The target is an AfsR/SARP family transcriptional regulator from Crossiella equi, possibly a single domain: MAAQVVRVELLGPVRAWRGDTELDLGSARRRAVLAMLAVAPGRAVSREELVAGVWGEEPPAAAESSLYTYVSGLRRVLDPARSRWSAGDVLVTAGAGYALRGEAVDCDVSRFTGLRAEARCLAECGNHRAALAAAVAALDLWRGEALSGLSGPFAEQHRSRLVELRLATHEHQAELLLAL

The starting binder is a nanobody: QVQLVETGGGLVQAGGSLRLSCAASGRTFSNYDIAWFRQAPGTEREFVALIVWNGGTSYADSVKGRFVISRDNDKNMAYLQMNSLKSEDTAIYYCGAVLYPRGGLGYRAEKYDYWGQGTQVTVSS

Co-folded model of the target and the binder:
Amino acid sequence: MAAQVVRVELLGPVRAWRGDTELDLGSARRRAVLAMLAVAPGRAVSREELVAGVWGEEPPAAAESSLYTYVSGLRRVLDPARSRWSAGDVLVTAGAGYALRGEAVDCDVSRFTGLRAEARCLAECGNHRAALAAAVAALDLWRGEALSGLSGPFAEQHRSRLVELRLATHEHQAELLLAL
Amino acid sequence: QVQLVETGGGLVQAGGSLRLSCAASGRTFSNYDIAWFRQAPGTEREFVALIVWNGGTSYADSVKGRFVISRDNDKNMAYLQMNSLKSEDTAIYYCGAVLYPRGGLGYRAEKYDYWGQGTQVTVSS
């Protein structure tokens, strides 16, 4: 059985799956690189942006060579040997950086955002019960602290934003329950 | 409350093509993962193809390169284009749906919450 789409989980410990097999993502810094790419599938993230997100304003002298090594390790895991024939695999070089192909990645953060939007749309259309179901499903994606175990500027900033969105979703759920 | 209906099955000669459709009703399935499974007599349901909510796809090795799964969220539809059909593709084809399968992608039938009635595909020589 061949799997083309990779699932990435960021709403808790950083994990990835090919089919029903969990992938070994390696170090926290390698997982941070994956998370930066996975929050916006299809969008190229420059090498400079990745370095800043992992190490901040004063990266070590070897930051770019370390980044290359992390990306190489991620490719080995995300694009196994049978995939090495294709430049259109999961993780691609894109301009001055890297991207995950949008259709190749299923990220729980993207699902969370989609379910929140669906809940709002359904509520505005008066379907409060379906809106509640979507809000509950969005919250149910969470498995713990977002980006658990990661540090650095990207992880800290993005975790804070996700916490705000989670809280807003809890508030929306409460409003829907009162309306019912 | 949520219903899936498969259509498009039938009898076709080896080497031919068929397009299966899966229509969902009762709610919008744009956030759902949709998969096709098949079952030949005396076997368990076998994974064929998966399309996740954002359009990402996965295929069983036995159909890779011959089958194409797609979805049209505006019409609440999913499709399986089956090309270069072989006699071993003969089976009842089922469409399944799930919002978020636990433990990775939905390659196993038990991860799916909703199923259609199935549509027969028969490939003759």
């Amino acid at each position: 059985m061949a799997a083309q789409v990779v699932r990435v989980e960021l709403l808790g410990p950083v994990r990835a799956w090919r089919g029903d097999t969990e992938l070994d993502l390696g170090s926290a810094r390698r997982r941070a690189v994956l998370a930066m790419l996975a929050v916006a599938p299809g969008r190229a993230v420059s090498r400079e942006e990745l370095v800043a997100g992992v190490w901040g304003e004063e990266p070590p002298a070897a930051a770019e060579s370390s980044l290359y090594t992390y990306v190489s390790g991620l490719r080995r895991v995300l694009d196994p040997a049978r995939s090495r024939w294709s430049a259109g695999d999961v993780l691609v070089t894109a301009g001055a950086g890297y991207a995950l192909r949008g259709e190749a990645v299923d990220c729980d953060v993207s699902r969370f955002t989609g379910l929140r939007a669906e809940a709002r749309c359904l509520a505005e259309c008066g379907n409060h019960r379906a809106a509640l179901a979507a809000a509950v499903a969005a919250l149910d994606l969470w498995r713990g602290e977002a980006l658990s175990g990661l540090s650095g500027p990207f992880a800290e900033q993005h975790r804070s934003r996700l916490v705000e969105l989670r809280l807003a979703t809890h508030e929306h759920q409460a409003e829907l329950l009162l309306a019912l | 409350q949520v219903q899936l209906v498969e259509t498009g099955g039938g009898l076709v000669q080896a080497g031919g093509s068929l397009r299966l459709s899966c229509a969902a009703s009762g709610r919008t399935f744009s956030n759902y993962d949709i998969a096709w499974f098949r079952q030949a007599p005396g076997t368990e349901r076998e994974f064929v193809a998966l399309i996740v909510w954002n359009g990402g796809t996965s295929y069983a090795d036995s159909v890779k390169g011959r089958f194409v799964i797609s979805r049209d969220n505006d019409k609440n539809m999913a499709y399986l284009q089956m090309n270069s059909l072989k006699s071993e593709d003969t089976a009842i084809y089922y469409c399944g749906a799930v919002l978020y399968p636990r433990g990775g992608l939905g390659y196993r039938a038990e991860k799916y919450d909703y199923w259609g009635q199935g549509t027969q595909v028969t490939v003759s020589s």

Both chains are numbered sequentially. The site centers on the target's Arg7, on a strand, and Arg111, on a helix, both paired with binder Asp33 in CDR1. CDR2 lies against target Val5 and Asp106, while CDR3 stretches between target Gly19 and Arg143. Every structure and every effect on binding here is a computed prediction, not a measurement.

Problem: Evaluate how Leu105 to Gly and Tyr107 to Leu, in CDR3, affect the starting binder.

Solution: The variant probably matches it in predicted binding, so the start is kept. Gly105 gives up leucine's packing, but retains the backbone hydrogen bond with target Gly19 and adds one to target Arg7. Leu107 still rests on that glycine. The large leucine at 105 appears dispensable.

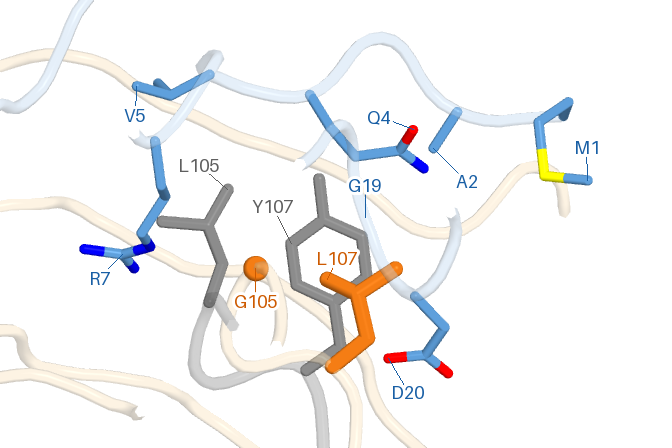
Leu105 to Gly and Tyr107 to Leu near target Arg7, Gly19 and Asp20, with old side chains gray, new ones orange and target residues blue. The close-ups each come from a single predicted structure, whose polar contacts are dashed; only those that persist from model to model count as bonds in the text.

Problem: Can Tyr100 to Phe and Asp113 to Gln, in CDR3, be regarded as beneficial?

Solution: No, they are predicted to be strongly detrimental. Lacking the hydroxyl, Phe100 loses the hydrogen bond to target Glu9, along with packing on target Arg7 and Arg143. CDR2 also loses its hydrogen bonds to target Val5. Binder position 113 makes no lasting contact either way, and neither substitution can be blamed alone.

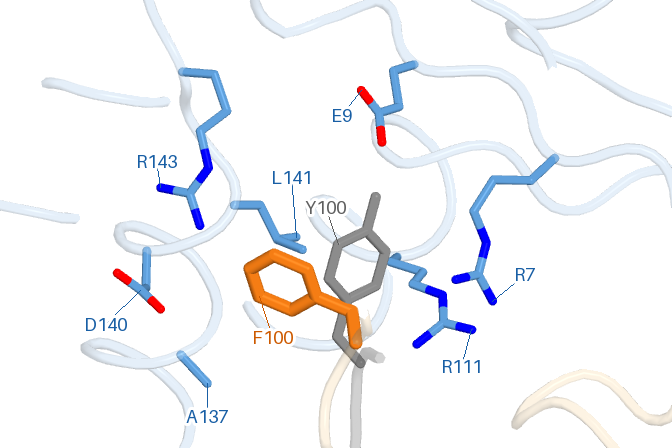
Tyr100 to Phe among target Arg7, Glu9, Arg111 and Leu141.

Problem: True or false: Gly55 to Arg in CDR2, with Leu99 to Met and Gly103 to Arg in CDR3, weakens binding.

Solution: True, predicted binding weakens. Arg55 only grazes the target, and Met99 trades a backbone hydrogen bond to target Arg111 for packing. Arg103 forms a salt bridge with target Glu9 but approaches target Arg15 and Arg143. Repulsion may outweigh that bridge, especially as binder Tyr100 loses several contacts.

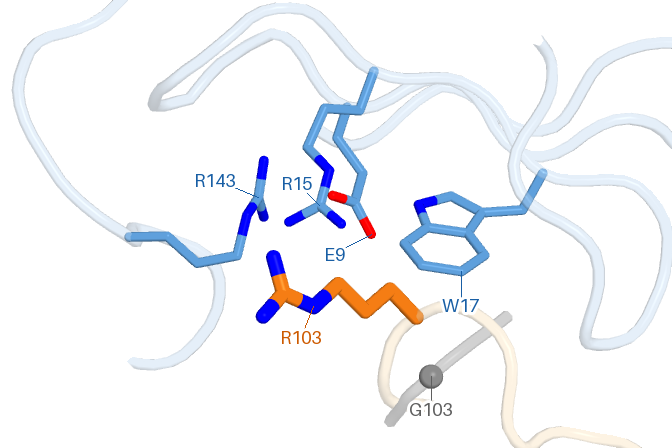
Gly103 to Arg beside target Glu9, Arg15, Trp17 and Arg143.

Problem: Evaluate Trp53 to Asn in CDR2, with Leu99 to Ile and Tyr100 to Phe.

Solution: This variant is predicted to outperform the start and becomes the best design so far. Asn53 hydrogen-bonds to target Arg111, where tryptophan bonded to target Asp106. Ile99 preserves its backbone bond. Phe100 now packs broadly, between target Arg7, Cys107, Asp108, Arg111 and Leu141. The same phenylalanine fares badly alongside Gln113, so its value seems to depend on the accompanying substitutions.

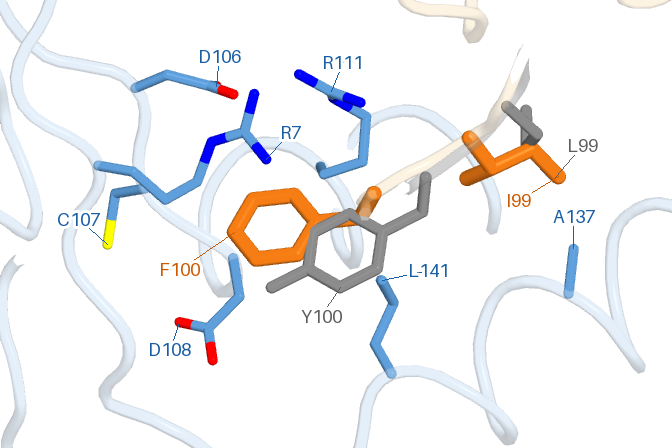
Tyr100 to Phe and Leu99 to Ile near target Arg7, Asp108, Arg111 and Leu141.

Problem: Can Thr28 to Ser in CDR1, with Pro101 to Gly and Gly104 to Asn in CDR3, be considered beneficial?

Solution: No, the computed effect is very detrimental. Ser28 loses contact with target Glu118. Gly101 replaces proline's packing on target Arg7 with a backbone hydrogen bond, while Asn104 leaves that arginine for target Asp20. Binder Leu105 loses its hold too. Removing a rigid proline and a flexible glycine plausibly reshapes the loop.

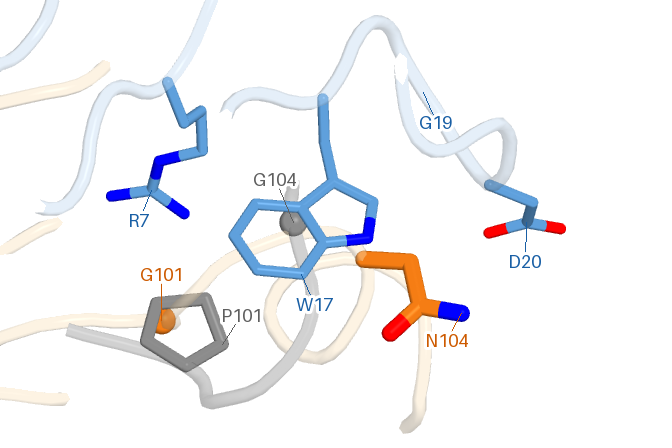
Gly104 to Asn and Pro101 to Gly near target Arg7, Gly19 and Asp20.

Problem: True or false: Asp33 to Gln, Gly104 to Tyr and Tyr107 to Thr make a weaker binder.

Solution: True, it is predicted to be much weaker. Neutral Gln33 forfeits the salt bridges to target Arg7 and Arg111, and Tyr104 loses glycine's backbone bond to the former. Tyr104 and Thr107 both meet target Asp20, which apparently cannot compensate.

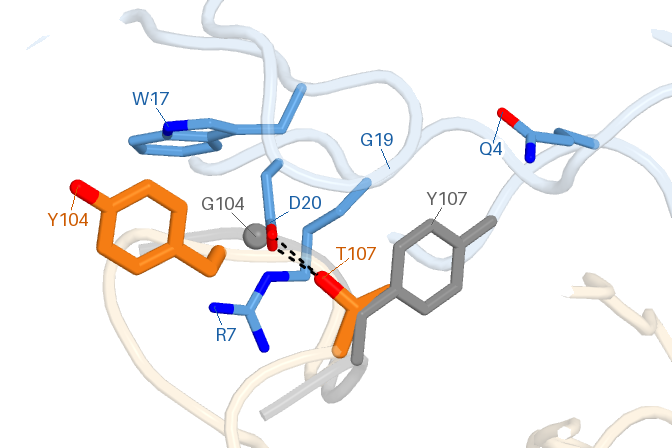
Gly104 to Tyr and Tyr107 to Thr near target Arg7, Gly19 and Asp20.

Problem: Evaluate Tyr32 to Arg in CDR1 and Val98 to Ile in CDR3.

Solution: The variant is expected to outperform the best design so far, and replaces it. Neither old residue has a stable target contact. Arg32 now forms a salt bridge with target Glu118, as does binder Arg27, while Ile98 merely brushes target Arg111. Charge pairing is the likelier explanation, though the two substitutions are not tested separately.

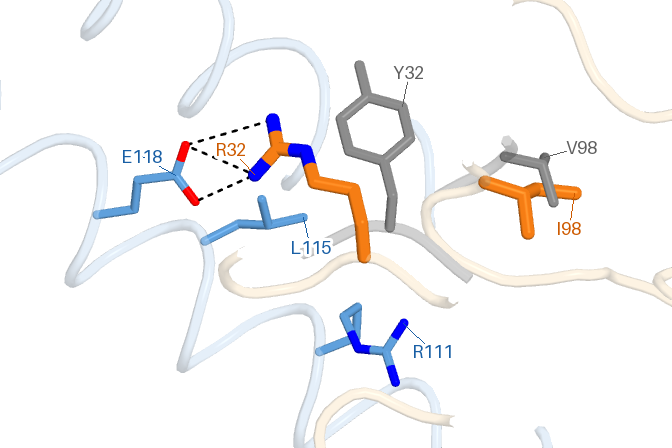
Tyr32 to Arg and Val98 to Ile near target Arg111, Leu115 and Glu118.

Problem: Can Asn53 to Glu, Leu105 to Arg and Tyr107 to Gln be regarded as helpful?

Solution: No, they are predicted to be highly detrimental. Beforehand, Asn53 skims target Arg111, Leu105 has no persistent contact, and Tyr107 packs on target Gly19. The variant cannot be placed reliably on the target, so there are no new contacts to explain the decline.

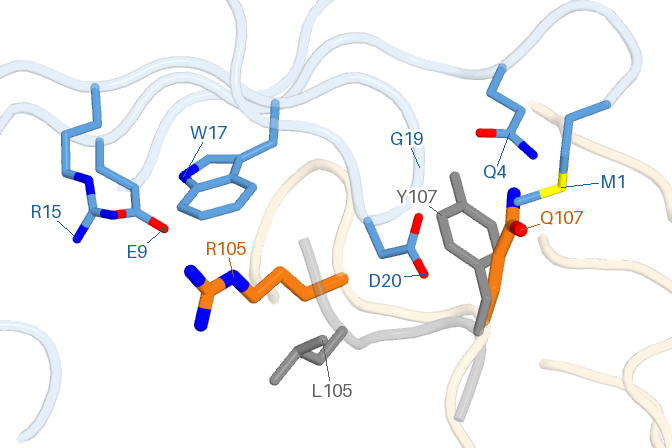
Tyr107 to Gln and Leu105 to Arg, overlaid on the earlier pose near target Gln4, Gly19 and Asp20.

Problem: True or false: Leu105 to Ala and Lys111 to Gln, in CDR3, weaken the binder.

Solution: False, it is predicted to bind more strongly, and both are carried forward. Unlike the disengaged leucine, Ala105 packs on target Gly19 and makes backbone hydrogen bonds with it and target Arg7. Binder Arg108 gains a salt bridge to target Asp20, while binder position 111 stays out of steady contact. A small side chain may let the loop settle closer, although glycine, paired earlier with Leu107, brings no gain.

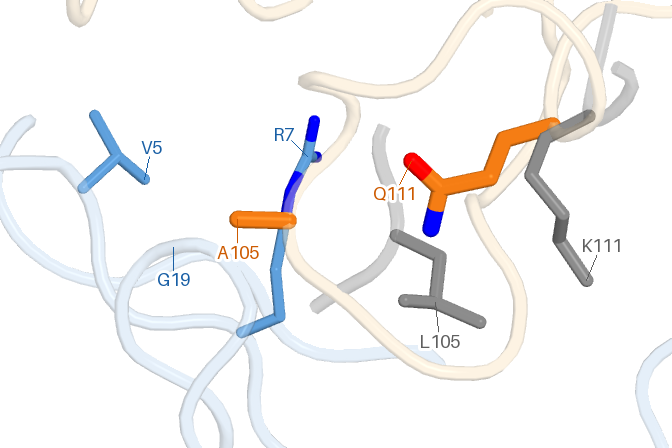
Leu105 to Ala and Lys111 to Gln, with the old binder overlaid on the new pose near target Val5, Arg7 and Gly19.

Problem: Evaluate Arg102 to Gln and Gly104 to Ile, in CDR3.

Solution: The variant is predicted to fall far below the best design so far. Binder Arg102 packs on target Arg143 despite their like charges, and Gly104 lightly touches target Arg7, Trp17 and Gly19. Isoleucine may not fit there, but no dependable binding pose emerges to check this.

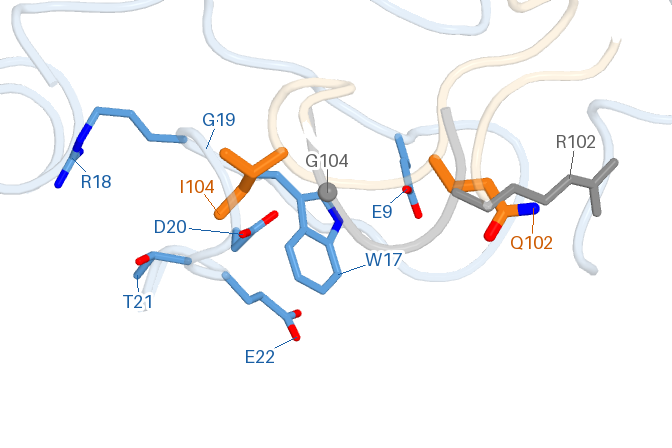
Arg102 to Gln and Gly104 to Ile, overlaid on the earlier pose near target Glu9, Trp17 and Gly19.

Problem: Can Asp33 to Trp and Gly104 to Ser be regarded as beneficial?

Solution: No, the modelled harm is large. Trp33 packs on target Arg7 and hydrogen-bonds to target Asp106, but both of aspartate's salt bridges vanish. Ser104 makes a backbone bond to target Arg7. As with Gln33, losing the negative charge looks costly, although both variants also alter Gly104.

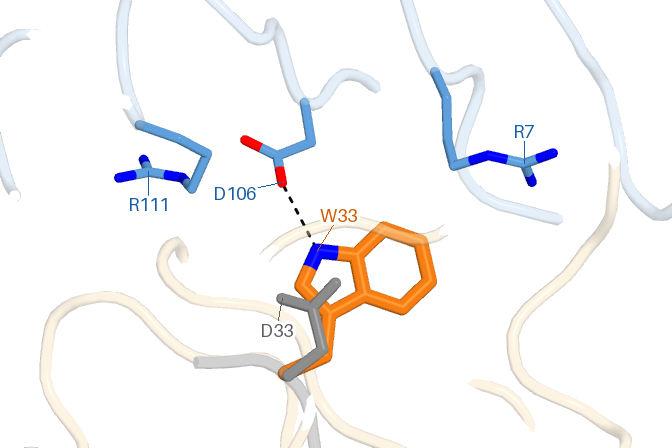
Asp33 to Trp beside target Arg7, Asp106 and Arg111.

Problem: True or false: Asn31 to His in CDR1, with Gly104 to Leu and Ala105 to Asn, weakens binding.

Solution: True, predicted binding drops sharply. Asn31 hydrogen-bonds to target Gly114 and Glu118, while Gly104 and Ala105 lie by target Gly19. The variant's placement is too uncertain to yield contacts, so crowding in CDR3 remains a guess.

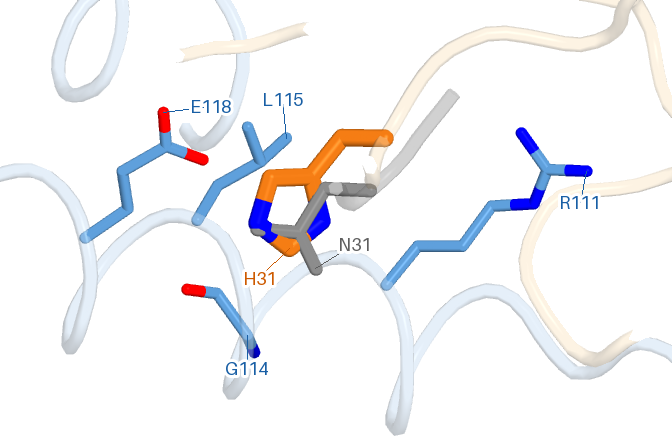
Asn31 to His near target Gly114, Leu115 and Glu118.

Problem: Evaluate Gly56 to His in CDR2 and Arg108 to Gly in CDR3.

Solution: The variant is predicted to underperform by a wide margin, and has no trustworthy pose. Gly108 cannot supply arginine's salt bridge to target Asp20, and histidine adds bulk where Gly56 grazes target Val5 and Glu103. Either could matter.

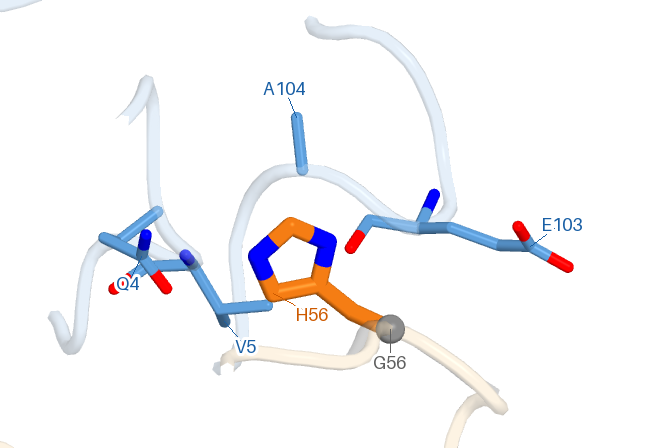
Gly56 to His, overlaid on the earlier pose near target Val5 and Glu103.

Problem: Can Tyr59 to Asn in CDR2 and Pro101 to Thr be considered beneficial?

Solution: No, they are expected to be very detrimental. Binder position 59 has no lasting contact before or after. Thr101 hydrogen-bonds to target Arg7 instead of packing on it, and binder Ala105 loses both backbone bonds. As with Gly101, the disturbance further along suggests that proline holds CDR3 in shape.

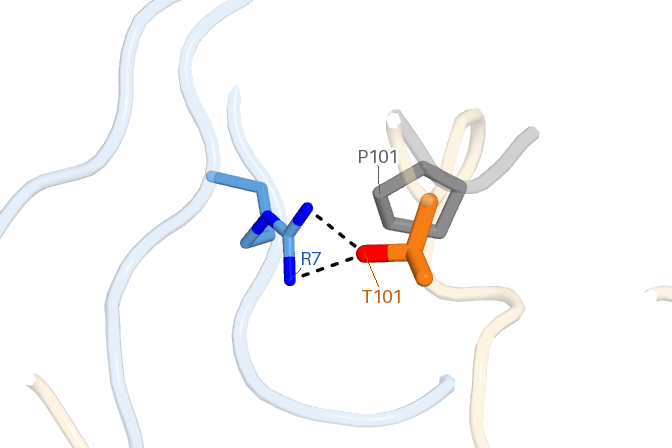
Pro101 to Thr beside target Arg7.

Problem: True or false: Asn31 to Asp, with Gly55 to Phe and Ser58 to Thr in CDR2, weakens binding.

Solution: True, computed binding is far weaker. Asp31 loses asparagine's hydrogen bonds and puts a negative charge beside target Glu118, whose salt bridges to binder Arg27 and Arg32 disappear. Phe55 gains packing on target Glu103, and Thr58 remains marginal. Repulsion is a likely contributor.

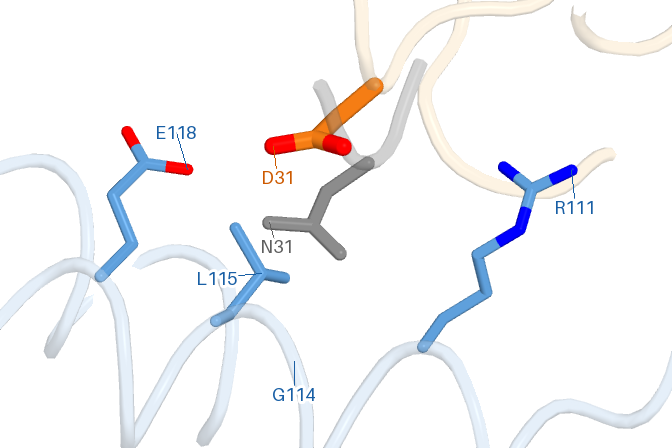
Asn31 to Asp near target Gly114, Leu115 and Glu118.

Problem: Evaluate Arg27 to Val and Asn31 to His in CDR1, with Val52 to Ile in CDR2.

Solution: The variant is predicted to underperform the best design so far. Val27 loses the salt bridge to target Glu118, and His31 packs on that glutamate instead of hydrogen-bonding to it, while keeping its bond to target Gly114. Ile52 loses valine's contact with target Arg7. Fewer polar partners for the glutamate may explain the decline.

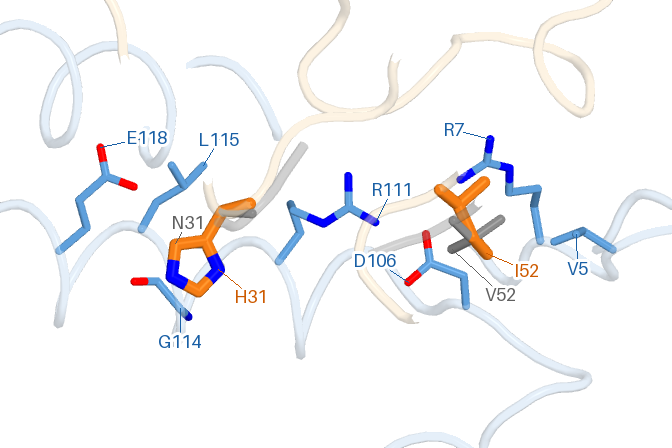
Asn31 to His and Val52 to Ile near target Val5, Arg7, Gly114 and Glu118.

The best design overall carries Tyr32 to Arg, Trp53 to Asn, Val98 to Ile, Leu99 to Ile, Tyr100 to Phe, Leu105 to Ala and Lys111 to Gln. It is predicted to bind far better than the start, with a confidently modelled interface.

Its sequence is: QVQLVETGGGLVQAGGSLRLSCAASGRTFSNRDIAWFRQAPGTEREFVALIVNNGGTSYADSVKGRFVISRDNDKNMAYLQMNSLKSEDTAIYYCGAIIFPRGGAGYRAEQYDYWGQGTQVTVSS

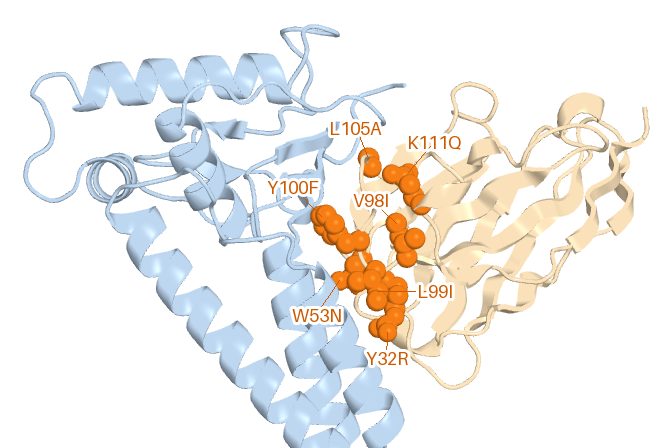
The final complex, with the target pale blue, the binder pale orange and side chains that differ from the start as orange spheres.

What does this target want? Substitutions come in groups, so the lessons for single positions are inferences. The predictions favor complementary charges: binder Asp33 against target Arg7 and Arg111, binder Arg27 and Arg32 against target Glu118, and binder Arg108 against target Asp20. They favor neutral, hydrogen-bonding Asn31 by the target's helix, with Val52 and Asn54 against the region around target Asp106. In CDR3, they favor an aromatic ring at 100 between target Arg7, Arg111 and Leu141, rigid Pro101, Gly104, and a small Ala105 whose backbone can bond with target Gly19. They argue against removing those salt bridges, placing an acid beside target Glu118, replacing the binder's Pro101, or adding any of the tested side chains at binder position 104.